The target is a ketosteroid isomerase-like protein from Sphingobacterium, possibly a single domain of it. The site is a helical face with neighbouring strands and loops, and the binder is a 121-residue nanobody. The structures and binding effects described here may be plausible, but all are computed and none is measured.

Target sequence: MNNLEVSKNKAIDLIKNYGACLQSGNIDEILNLYCANAEIIPEAKPSLSSKMNIEAFYKETFETITINGDLIIKEINVFDNVALVRCEEPAEVKQLLNGKIEKAFFRELFVLIRANENQDWKIFKYMFSQIK

Starting nanobody: QVQLQESGGGLVQPGGSLRLSCAASGRTLSDHTVSWFRQAPGKEREFVAVAGWLFFSRFYADSVQGRFTVSRDDAKNTVYLQMNSLKPEDTAVYYCAIIEAKGPSKPSFYWGQGTQVTVSA

Modelled complex:
């Protein structure tokens, strides 16, 4: 397996890990996937920077919903120590307080960074929006 | 030790208004989701309204949309439910709750004691 394929496989593993943590609501594990100066860009809400603010985002999110989704990787581009991962995600979103379940379809862009080829990918930017 | 105390309930005629308060002690509200629920005699507790803390989101049950408004005053550690255009079917014990996400998928709920609202001609 060449270095490009190894780099792509590691990016795929990060995305799969993210999906599992999102489904389980494991805030600490989600935060371990982010670099220190990361940013999350939610649909129709202010963007949030830093791990502390990203933690707040996931905390409020898991107080109100659960997400059972399937992150499908559409494209991976690796440019040295930066990777772009584009995903689509059919999902069921359950509102915890009233029990309503709605189908949703998300699109995501992950920008990943690493210090060098021997280091793990970390999420630098994460943007998502819903198609309806 | 979290304590939530609702107040402001009472007897009101149809079409009237009440404002419920929920005062918290032992925990600050400013970084937690707070919700109102109600339970009518013989029924299960049902969702009424929720106030988010990060994005200031507000959501309401369909049955109260447009008539009830939830608000929070984090400096006073208090949440309010303004109830307008009250109907007999709004008769219930109203509870506030703090909702806290920890660990896998299930939030923790910390419930208040409840306050009775009765809408009767």
């Amino acid at each position: 397996m060449n270095n490009l394929e190894v780099s792509k496989n590691k990016a795929i593993d990060l995305i799969k890990n993210y999906g599992a943590c999102l489904q389980s609501g494991n805030i600490d594990e989600i935060l371990n996937l982010y670099c220190a100066n990361a940013e999350i860009i939610p649909e129709a809400k202010p963007s949030l920077s830093s791990k502390m603010n990203i933690e707040a985002f996931y905390k409020e999110t898991f107080e109100t919903i659960t997400i059972n989704g399937d992150l499908i990787i559409k494209e991976i581009n690796v440019f040295d120590n930066v990777a772009l991962v584009r995903c689509e995600e059919p999902a069921e979103v359950k509102q915890l307080l009233n029990g309503k379940i709605e189908k949703a379809f998300f699109r995501e862009l992950f920008v990943l960074i690493r210090a060098n080829e021997n280091q793990d990918w970390k999420i630098f930017k994460y943007m998502f929006s819903q198609i309806k | 030790q979290v304590q939530l105390q609702e107040s402001g309930g009472g007897l009101v005629q149809p079409g009237g208004s009440l404002r419920l308060s929920c005062a918290a002690s032992g925990r600050t509200l400013s970084d937690h989701t707070v919700s109102w629920f109600r339970q009518a005699p013989g029924k299960e507790r049902e969702f009424v309204a929720v106030a988010g803390w990060l994005f200031f989101s507000r959501f309401y049950a369909d049955s109260v949309q447009g008539r009830f408004t939830v608000s929070r005053d984090d400096a006073k550690n208090t949440v309010y439910l303004q109830m307008n255009s009250l109907k007999p079917e709004d008769t219930a014990v109203y509870y506030c709750a703090i909702i806290e996400a920890k660990g896998p998928s299930k939030p923790s709920f910390y419930w208040g004691q409840g306050t009775q609202v009765t809408v009767s001609a």

Residues are numbered sequentially along each chain, without antibody numbering conventions. At the start, the binder's CDR2 lies against the target's helical stretch around Glu60 and reaches loop residues Lys45 and Leu48. Its framework and CDR3 gather around target Leu97, while CDR1 meets target Lys59 and Glu63. Each round makes substitutions in the template, meaning the best design so far, and is judged against it.

Q: In the first round, what's the verdict on Phe109Leu, in the binder's CDR3?

A: Strongly unfavourable, with much weaker predicted binding. Phe109 rests against target Leu97, and with leucine the complex cannot be modelled reliably. Leucine is also hydrophobic, so the broad, flat surface of the ring may be what matters. The starting design remains the template.

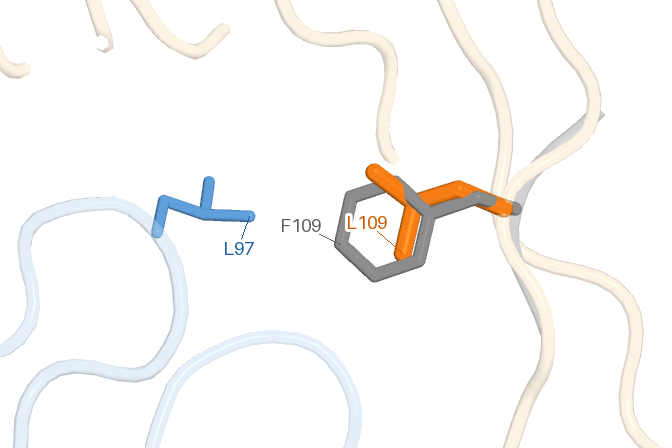
Phe109Leu beside target Leu97, laid onto the template's pose, with the old side chain gray, the new one orange and target residues blue. In every panel, a dashed line is a polar contact in that particular model; some don't hold up in repeat predictions, and the text doesn't count them.

Q: Could you say whether Phe55Ile in CDR2, with Ile99Tyr and Ala101Tyr in CDR3, is a favourable change?

A: No, it is predicted to be highly unfavourable. In the template, Phe55 contacts target Lys45, Pro46, Leu48 and Phe57; Ile99 meets target Glu63 and Leu97; and Ala101 meets target Phe62 and Glu63. The variant has no dependable placement. The bulky tyrosines might crowd the interface, but no single substitution can be blamed.

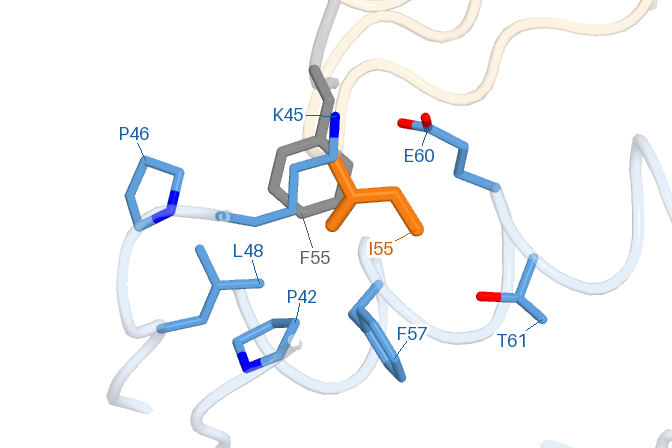
Phe55Ile among target residues including Lys45, Pro46, Leu48 and Phe57.

Q: Does Ser57Phe, in CDR2, leave the nanobody binding better or worse than the template?

A: Far worse, by prediction. The binder's Ser57 has no consistent contact with the target here, and the variant finds no convincing way to dock. Lost contacts cannot explain this. Perhaps CDR2, as arranged in this template, cannot accommodate another ring.

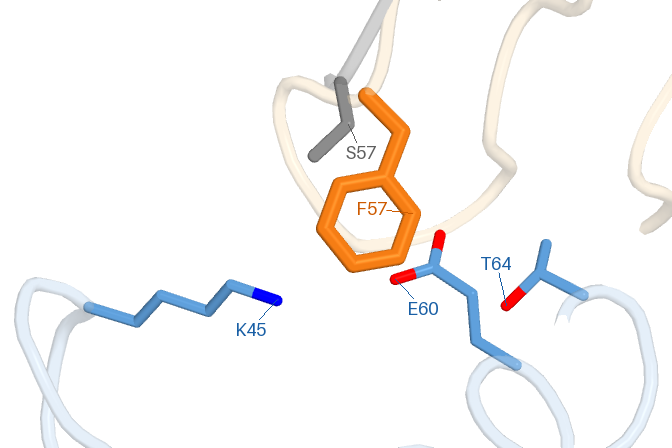
Ser57Phe laid onto the template's pose, near target Lys45, Glu60 and Thr64.

Q: Suppose Leu54Ile were introduced into CDR2. What would happen to binding?

A: It would be expected to weaken sharply. Leu54 nestles against target Ala56, Phe57 and Glu60, and its backbone hydrogen-bonds to Glu60. With isoleucine, the binder's position becomes uncertain. The two residues are the same size, but isoleucine branches next to the backbone, which may disturb both the fit and that bond.

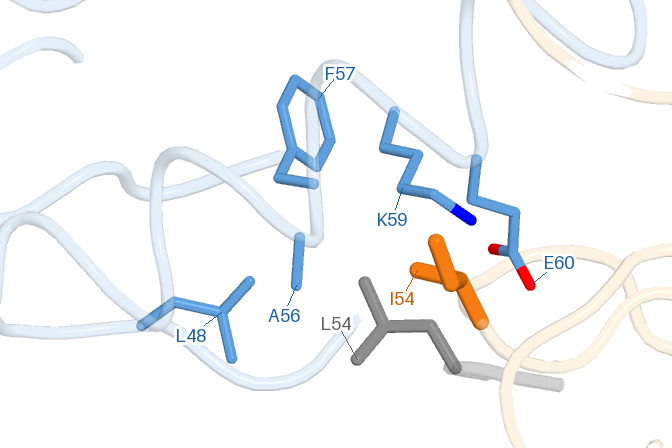
Leu54Ile laid onto the template's pose, by target Ala56, Phe57 and Glu60.

Q: Do Phe55Gln, Ala101Lys and Gly103Arg together make the binder stick better?

A: No, they make predicted binding much worse. Gln55 keeps target Lys45 and Phe57 and adds hydrogen bonds to target Phe57, Glu60 and Thr61, but gives up Pro46 and Leu48. In CDR3, Lys101 only grazes target Lys59 and Glu63, losing alanine's packing. Gly103 brushes target Ser24 and Gly25, whereas Arg103 holds no lasting contact.

Elsewhere, binder Leu54 picks up target Leu48 and binder Phe59 picks up target Gln95. However, binder Thr33 loses its packing and backbone bond with target Glu63, and binder Phe37 leaves target Leu97. The new contacts apparently do not repay these losses.

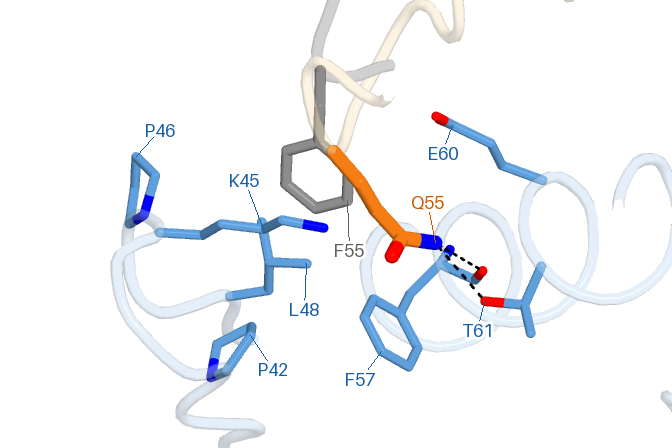
Phe55Gln with target residues including Lys45, Phe57, Glu60 and Thr61.

Q: How would you evaluate the effect of Phe55Trp on affinity?

A: Predicted affinity decreases greatly. Phenylalanine's contacts with target Lys45, Pro46, Leu48 and Phe57 give way to a complex with no trustworthy arrangement. Tryptophan keeps the aromatic character, but its larger ring system may not fit between the target's loop and helix.

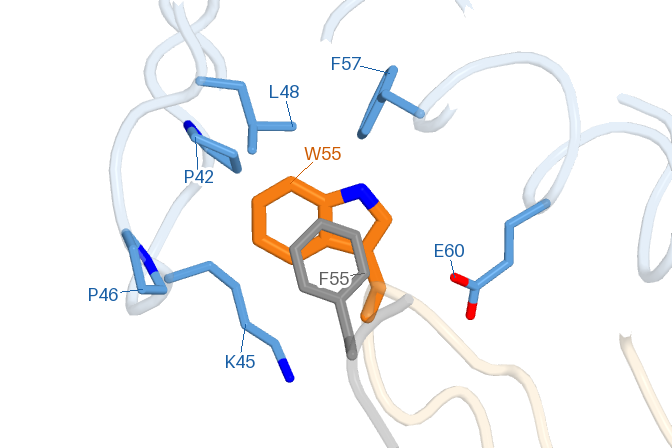
Phe55Trp beside target Lys45, Pro46, Leu48 and Phe57.

Q: What's the verdict on Phe55Pro?

A: Unfavourable, with far weaker modelled binding and no settled docking. Proline removes the ring that lies against the target's loop, but it also restricts the backbone and has no amide hydrogen to donate. Those backbone effects could distort CDR2, whose neighbouring residues hydrogen-bond to target Glu60.

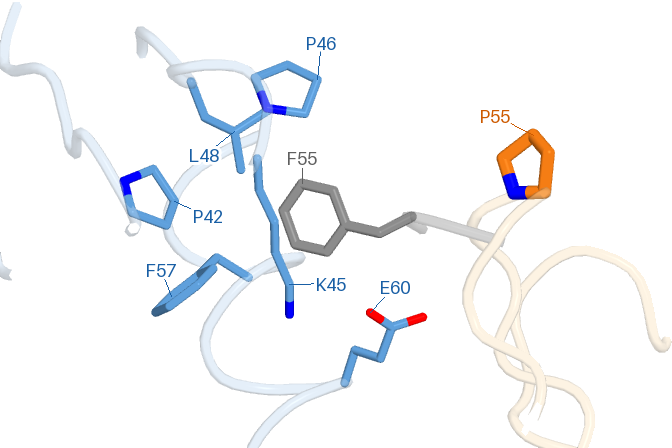
Phe55Pro laid onto the template's pose, near target Lys45, Pro46, Leu48 and Phe57.

Q: Could you say whether Ser105Gly, in CDR3, is a favourable change?

A: No, it is predicted to be unfavourable. Ser105 only skims target Ser24 and Gly25. Gly105 forms a backbone-to-backbone hydrogen bond with Ser24, and binder Pro104 gains contact with target Asn26. These gains do not explain the decline, though glycine's flexibility might make the loop costlier to hold in place.

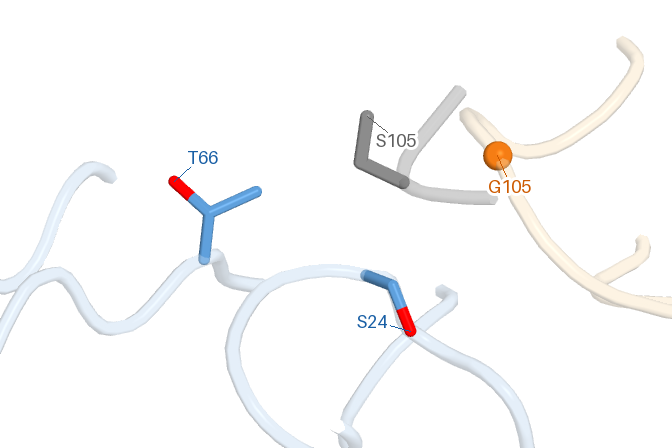
Ser105Gly near target Ser24 and Thr66.

Q: Does Trp53His, in CDR2, leave binding better or worse?

A: Much worse, as computed. Trp53 lies across target Ala56, Lys59 and Glu60, bonds to Glu60 through its backbone, and hydrogen-bonds to Glu63. The histidine variant cannot be placed with confidence. Its small, polar ring may cover this part of the helix poorly.

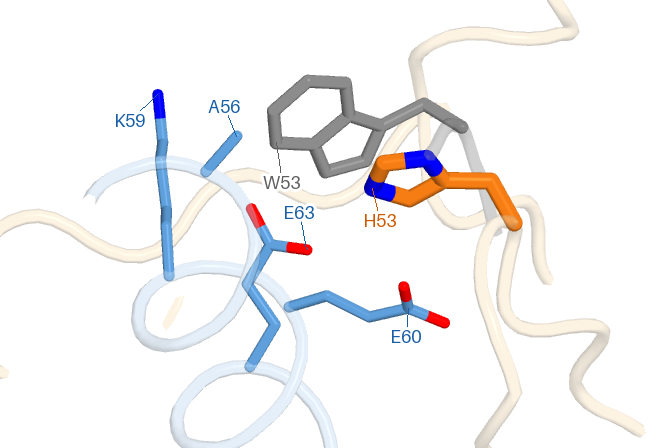
Trp53His facing target Ala56, Lys59, Glu60 and Glu63.

Q: Suppose Trp53Phe, Phe55Glu and Gly103Arg were introduced together. What would happen?

A: Predicted binding would weaken drastically, and no reliable complex emerges. Phe53 cannot offer tryptophan's side-chain hydrogen bond, and Arg103 adds bulk where glycine scarcely reaches the target. Glu55 brings a negative charge near target Leu48, Phe57 and Glu60, a plausible mismatch, although this round cannot separate the effects.

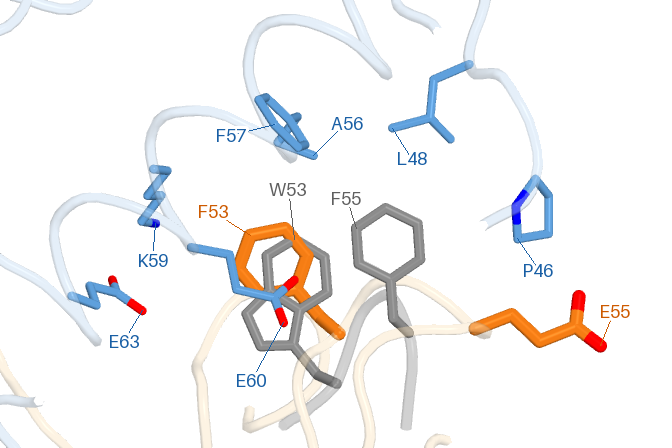
Trp53Phe and Phe55Glu with target residues including Leu48, Phe57, Glu60 and Glu63.

Q: Does Ser105Ile make the binder stick better to the target?

A: No, it makes predicted binding worse. Serine's faint touch on target Ser24 and Gly25 disappears, and isoleucine finds no steady partner. The contacts explain little. Since glycine also fares worse, a small polar residue may simply suit this loop. The starting design is still the template.

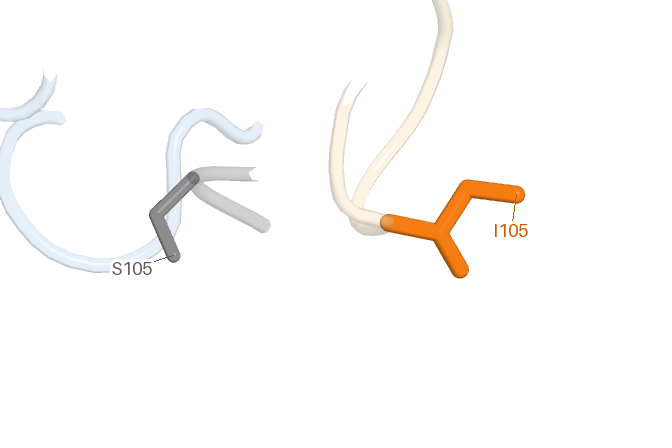
Ser105Ile, with the old binder laid onto the new pose and no target residue close enough to draw.

Q: How would you evaluate the combined effect of Trp53Phe, Phe55Gly and Ala101Leu on affinity?

A: Predicted affinity increases, and this design becomes the template. Phe53 keeps target Ala56 and Glu60, including the backbone bond, but drops the Lys59 contact and the bond to Glu63. Gly55 gives up side-chain packing and hydrogen-bonds through its backbone to target Lys45. Leu101 meets target Phe62 and Glu63, as alanine does, with a larger nonpolar side chain.

Meanwhile, the binder's unchanged Phe56 gains contact with target Pro42, Lys45 and Leu48. Glycine may let CDR2 rearrange so that this neighbouring ring takes over much of Phe55's patch. There are costs: binder Thr33 loses its packing and backbone bond with target Glu63, and binder Leu54 stops packing against target Glu60. The credit belongs to the substitutions as a group.

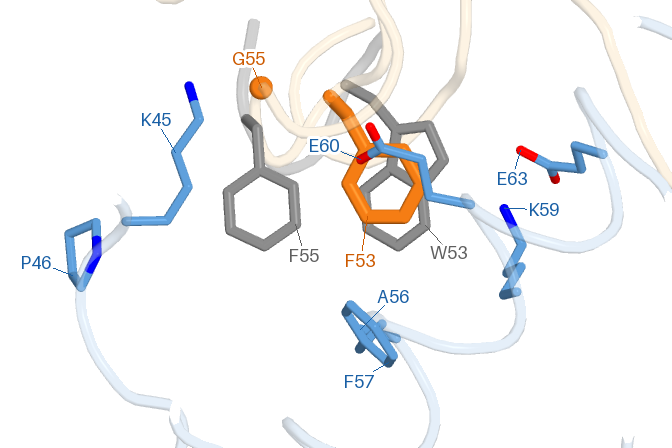
Trp53Phe and Phe55Gly with target residues including Lys45, Ala56, Glu60 and Glu63.

Q: What's the verdict on Gly55Pro?

A: Very unfavourable, with much weaker predicted binding. Gly55 makes a backbone hydrogen bond to target Lys45, while the proline variant has no credible bound position. Proline fares badly here in both templates, suggesting that CDR2 needs a backbone shape it cannot adopt.

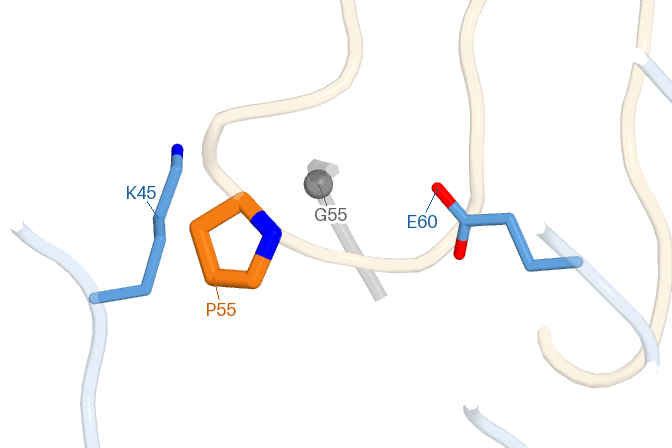
Gly55Pro laid onto the template's pose, near target Lys45 and Glu60.

Q: Could you say whether Phe56Ile in CDR2, with Leu101Ile and Pro107Lys in CDR3, is a favourable change?

A: No, the prediction is unfavourable. Ile56 retains target Phe57 and Glu60, with the backbone bond, but loses the ring's reach to Pro42, Lys45 and Leu48. Ile101 still meets target Phe62 and Glu63, and Lys107 still meets target Leu96. Binder Thr33 regains packing on target Glu63, while binder Pro104 leaves target Gly25. The shorter reach at position 56 is a likely cause, though it is not tested alone.

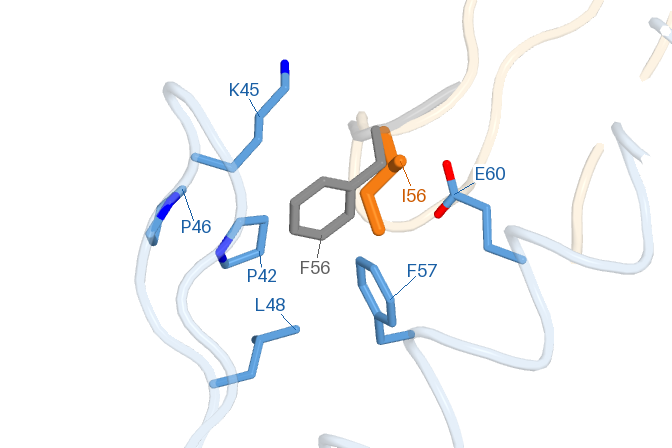
Phe56Ile among target residues including Pro42, Lys45, Leu48 and Phe57.

Q: Does Ser57Phe leave binding better or worse than the present template?

A: Better, by prediction, and it is carried forward into a new template. By now the binder's Ser57 touches target Glu60 and Thr64 and hydrogen-bonds to both. Phenylalanine gives up the bond to Thr64, keeps the backbone bond to Glu60, and extends the packing to target Thr61 and Ile65. Binder Thr33 packs against target Glu63 again, Gly55 adds a backbone bond to target Glu60, and Pro107 reaches target Leu97, though Pro104 loses target Gly25.

The same substitution does badly in the starting design, where position 57 has no steady contact. The intervening changes seem to place it where a ring can lie usefully against the target.

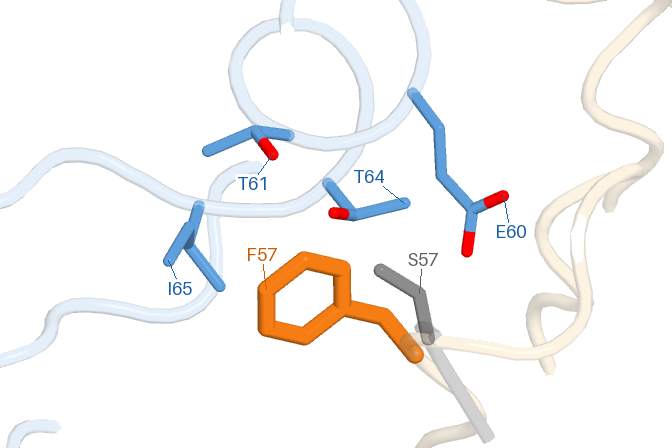
Ser57Phe beside target Glu60, Thr61, Thr64 and Ile65.

Q: Suppose Gly52Ile, Phe53Leu and Phe57Val were all introduced into CDR2. What would happen?

A: Binding would be expected to weaken severely, and the modelled placement becomes unreliable. Gly52 only just reaches target Glu60, Phe53 covers target Ala56, Lys59 and Glu60, and binder Phe57 spans target Glu60, Thr61, Thr64 and Ile65. Losing the rings could strip away packing, and isoleucine could crowd the loop, but their shares are unknown.

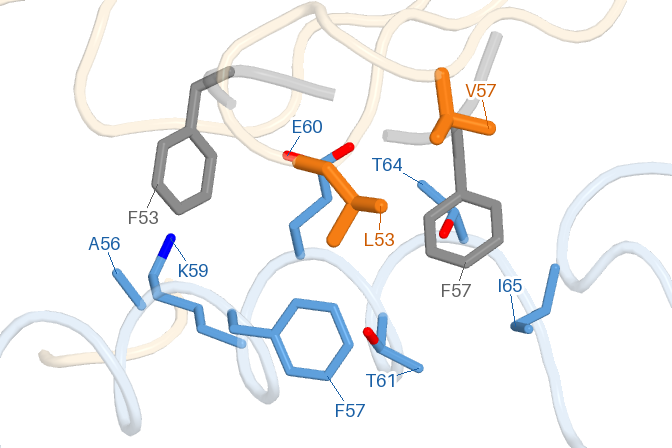
Phe53Leu and Phe57Val laid onto the template's pose, near target Ala56, Lys59, Glu60, Thr64 and Ile65.

Q: Does Ile99Val, in CDR3, make the binder stick better?

A: No, predicted binding stays roughly where it is. Both side chains rest against target Leu97, so isoleucine's extra carbon appears to contribute little. The template keeps Ile99.

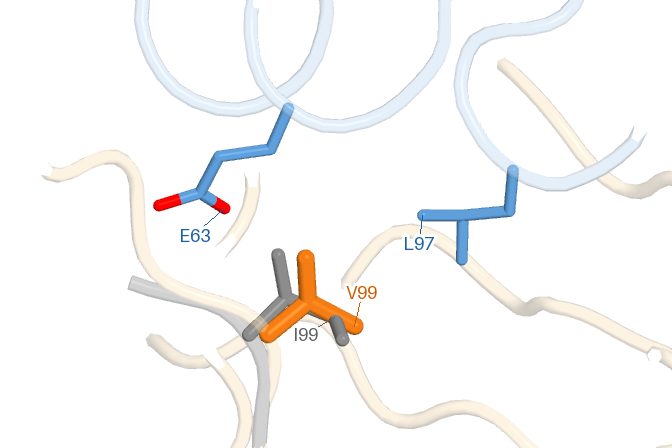
Ile99Val near target Glu63 and Leu97.

The best design overall carries Trp53Phe, Phe55Gly, Ser57Phe and Ala101Leu. Its interface is modelled with confidence, and it is predicted to bind far better than the starting nanobody.

Final nanobody: QVQLQESGGGLVQPGGSLRLSCAASGRTLSDHTVSWFRQAPGKEREFVAVAGFLGFFRFYADSVQGRFTVSRDDAKNTVYLQMNSLKPEDTAVYYCAIIELKGPSKPSFYWGQGTQVTVSA

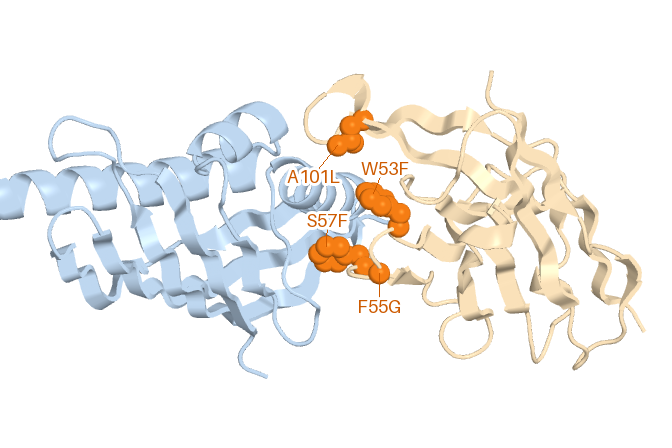
The whole final complex, with the target pale blue, the binder pale orange and side chains that differ from the start as orange spheres.

For this target, the predictions favour a CDR2 that surrounds target Glu60 with backbone hydrogen bonds and spreads nonpolar side chains to either side. Binder Phe53 and Leu54 cover the helix near target Ala56, binder Phe56 reaches target Pro42, Lys45 and Leu48, and binder Phe57 covers target Thr61, Thr64 and Ile65. Glycine at position 55 appears to permit this arrangement, and the ring at 57 helps only in the design that already has Phe53, Gly55 and Leu101.

A second patch centres on target Leu97, enclosed by binder Phe47, Val50, Ile99, Pro107 and Phe109. The predictions prefer the ring at 109 to leucine and accept isoleucine or valine at 99. Binder Leu101 adds packing on target Phe62 and Glu63. Polar support comes from binder Asp31 with target Lys59, binder Thr33 with target Glu63, and a salt bridge from binder Asp62 to target Lys100.

The predictions argue against histidine at binder position 53, isoleucine at 54, proline or tryptophan at 55, and glycine or isoleucine at 105. Combinations that put charge at 55, 101 or 103, or trade CDR2's rings for aliphatic side chains, also fare poorly, though their individual effects remain unresolved.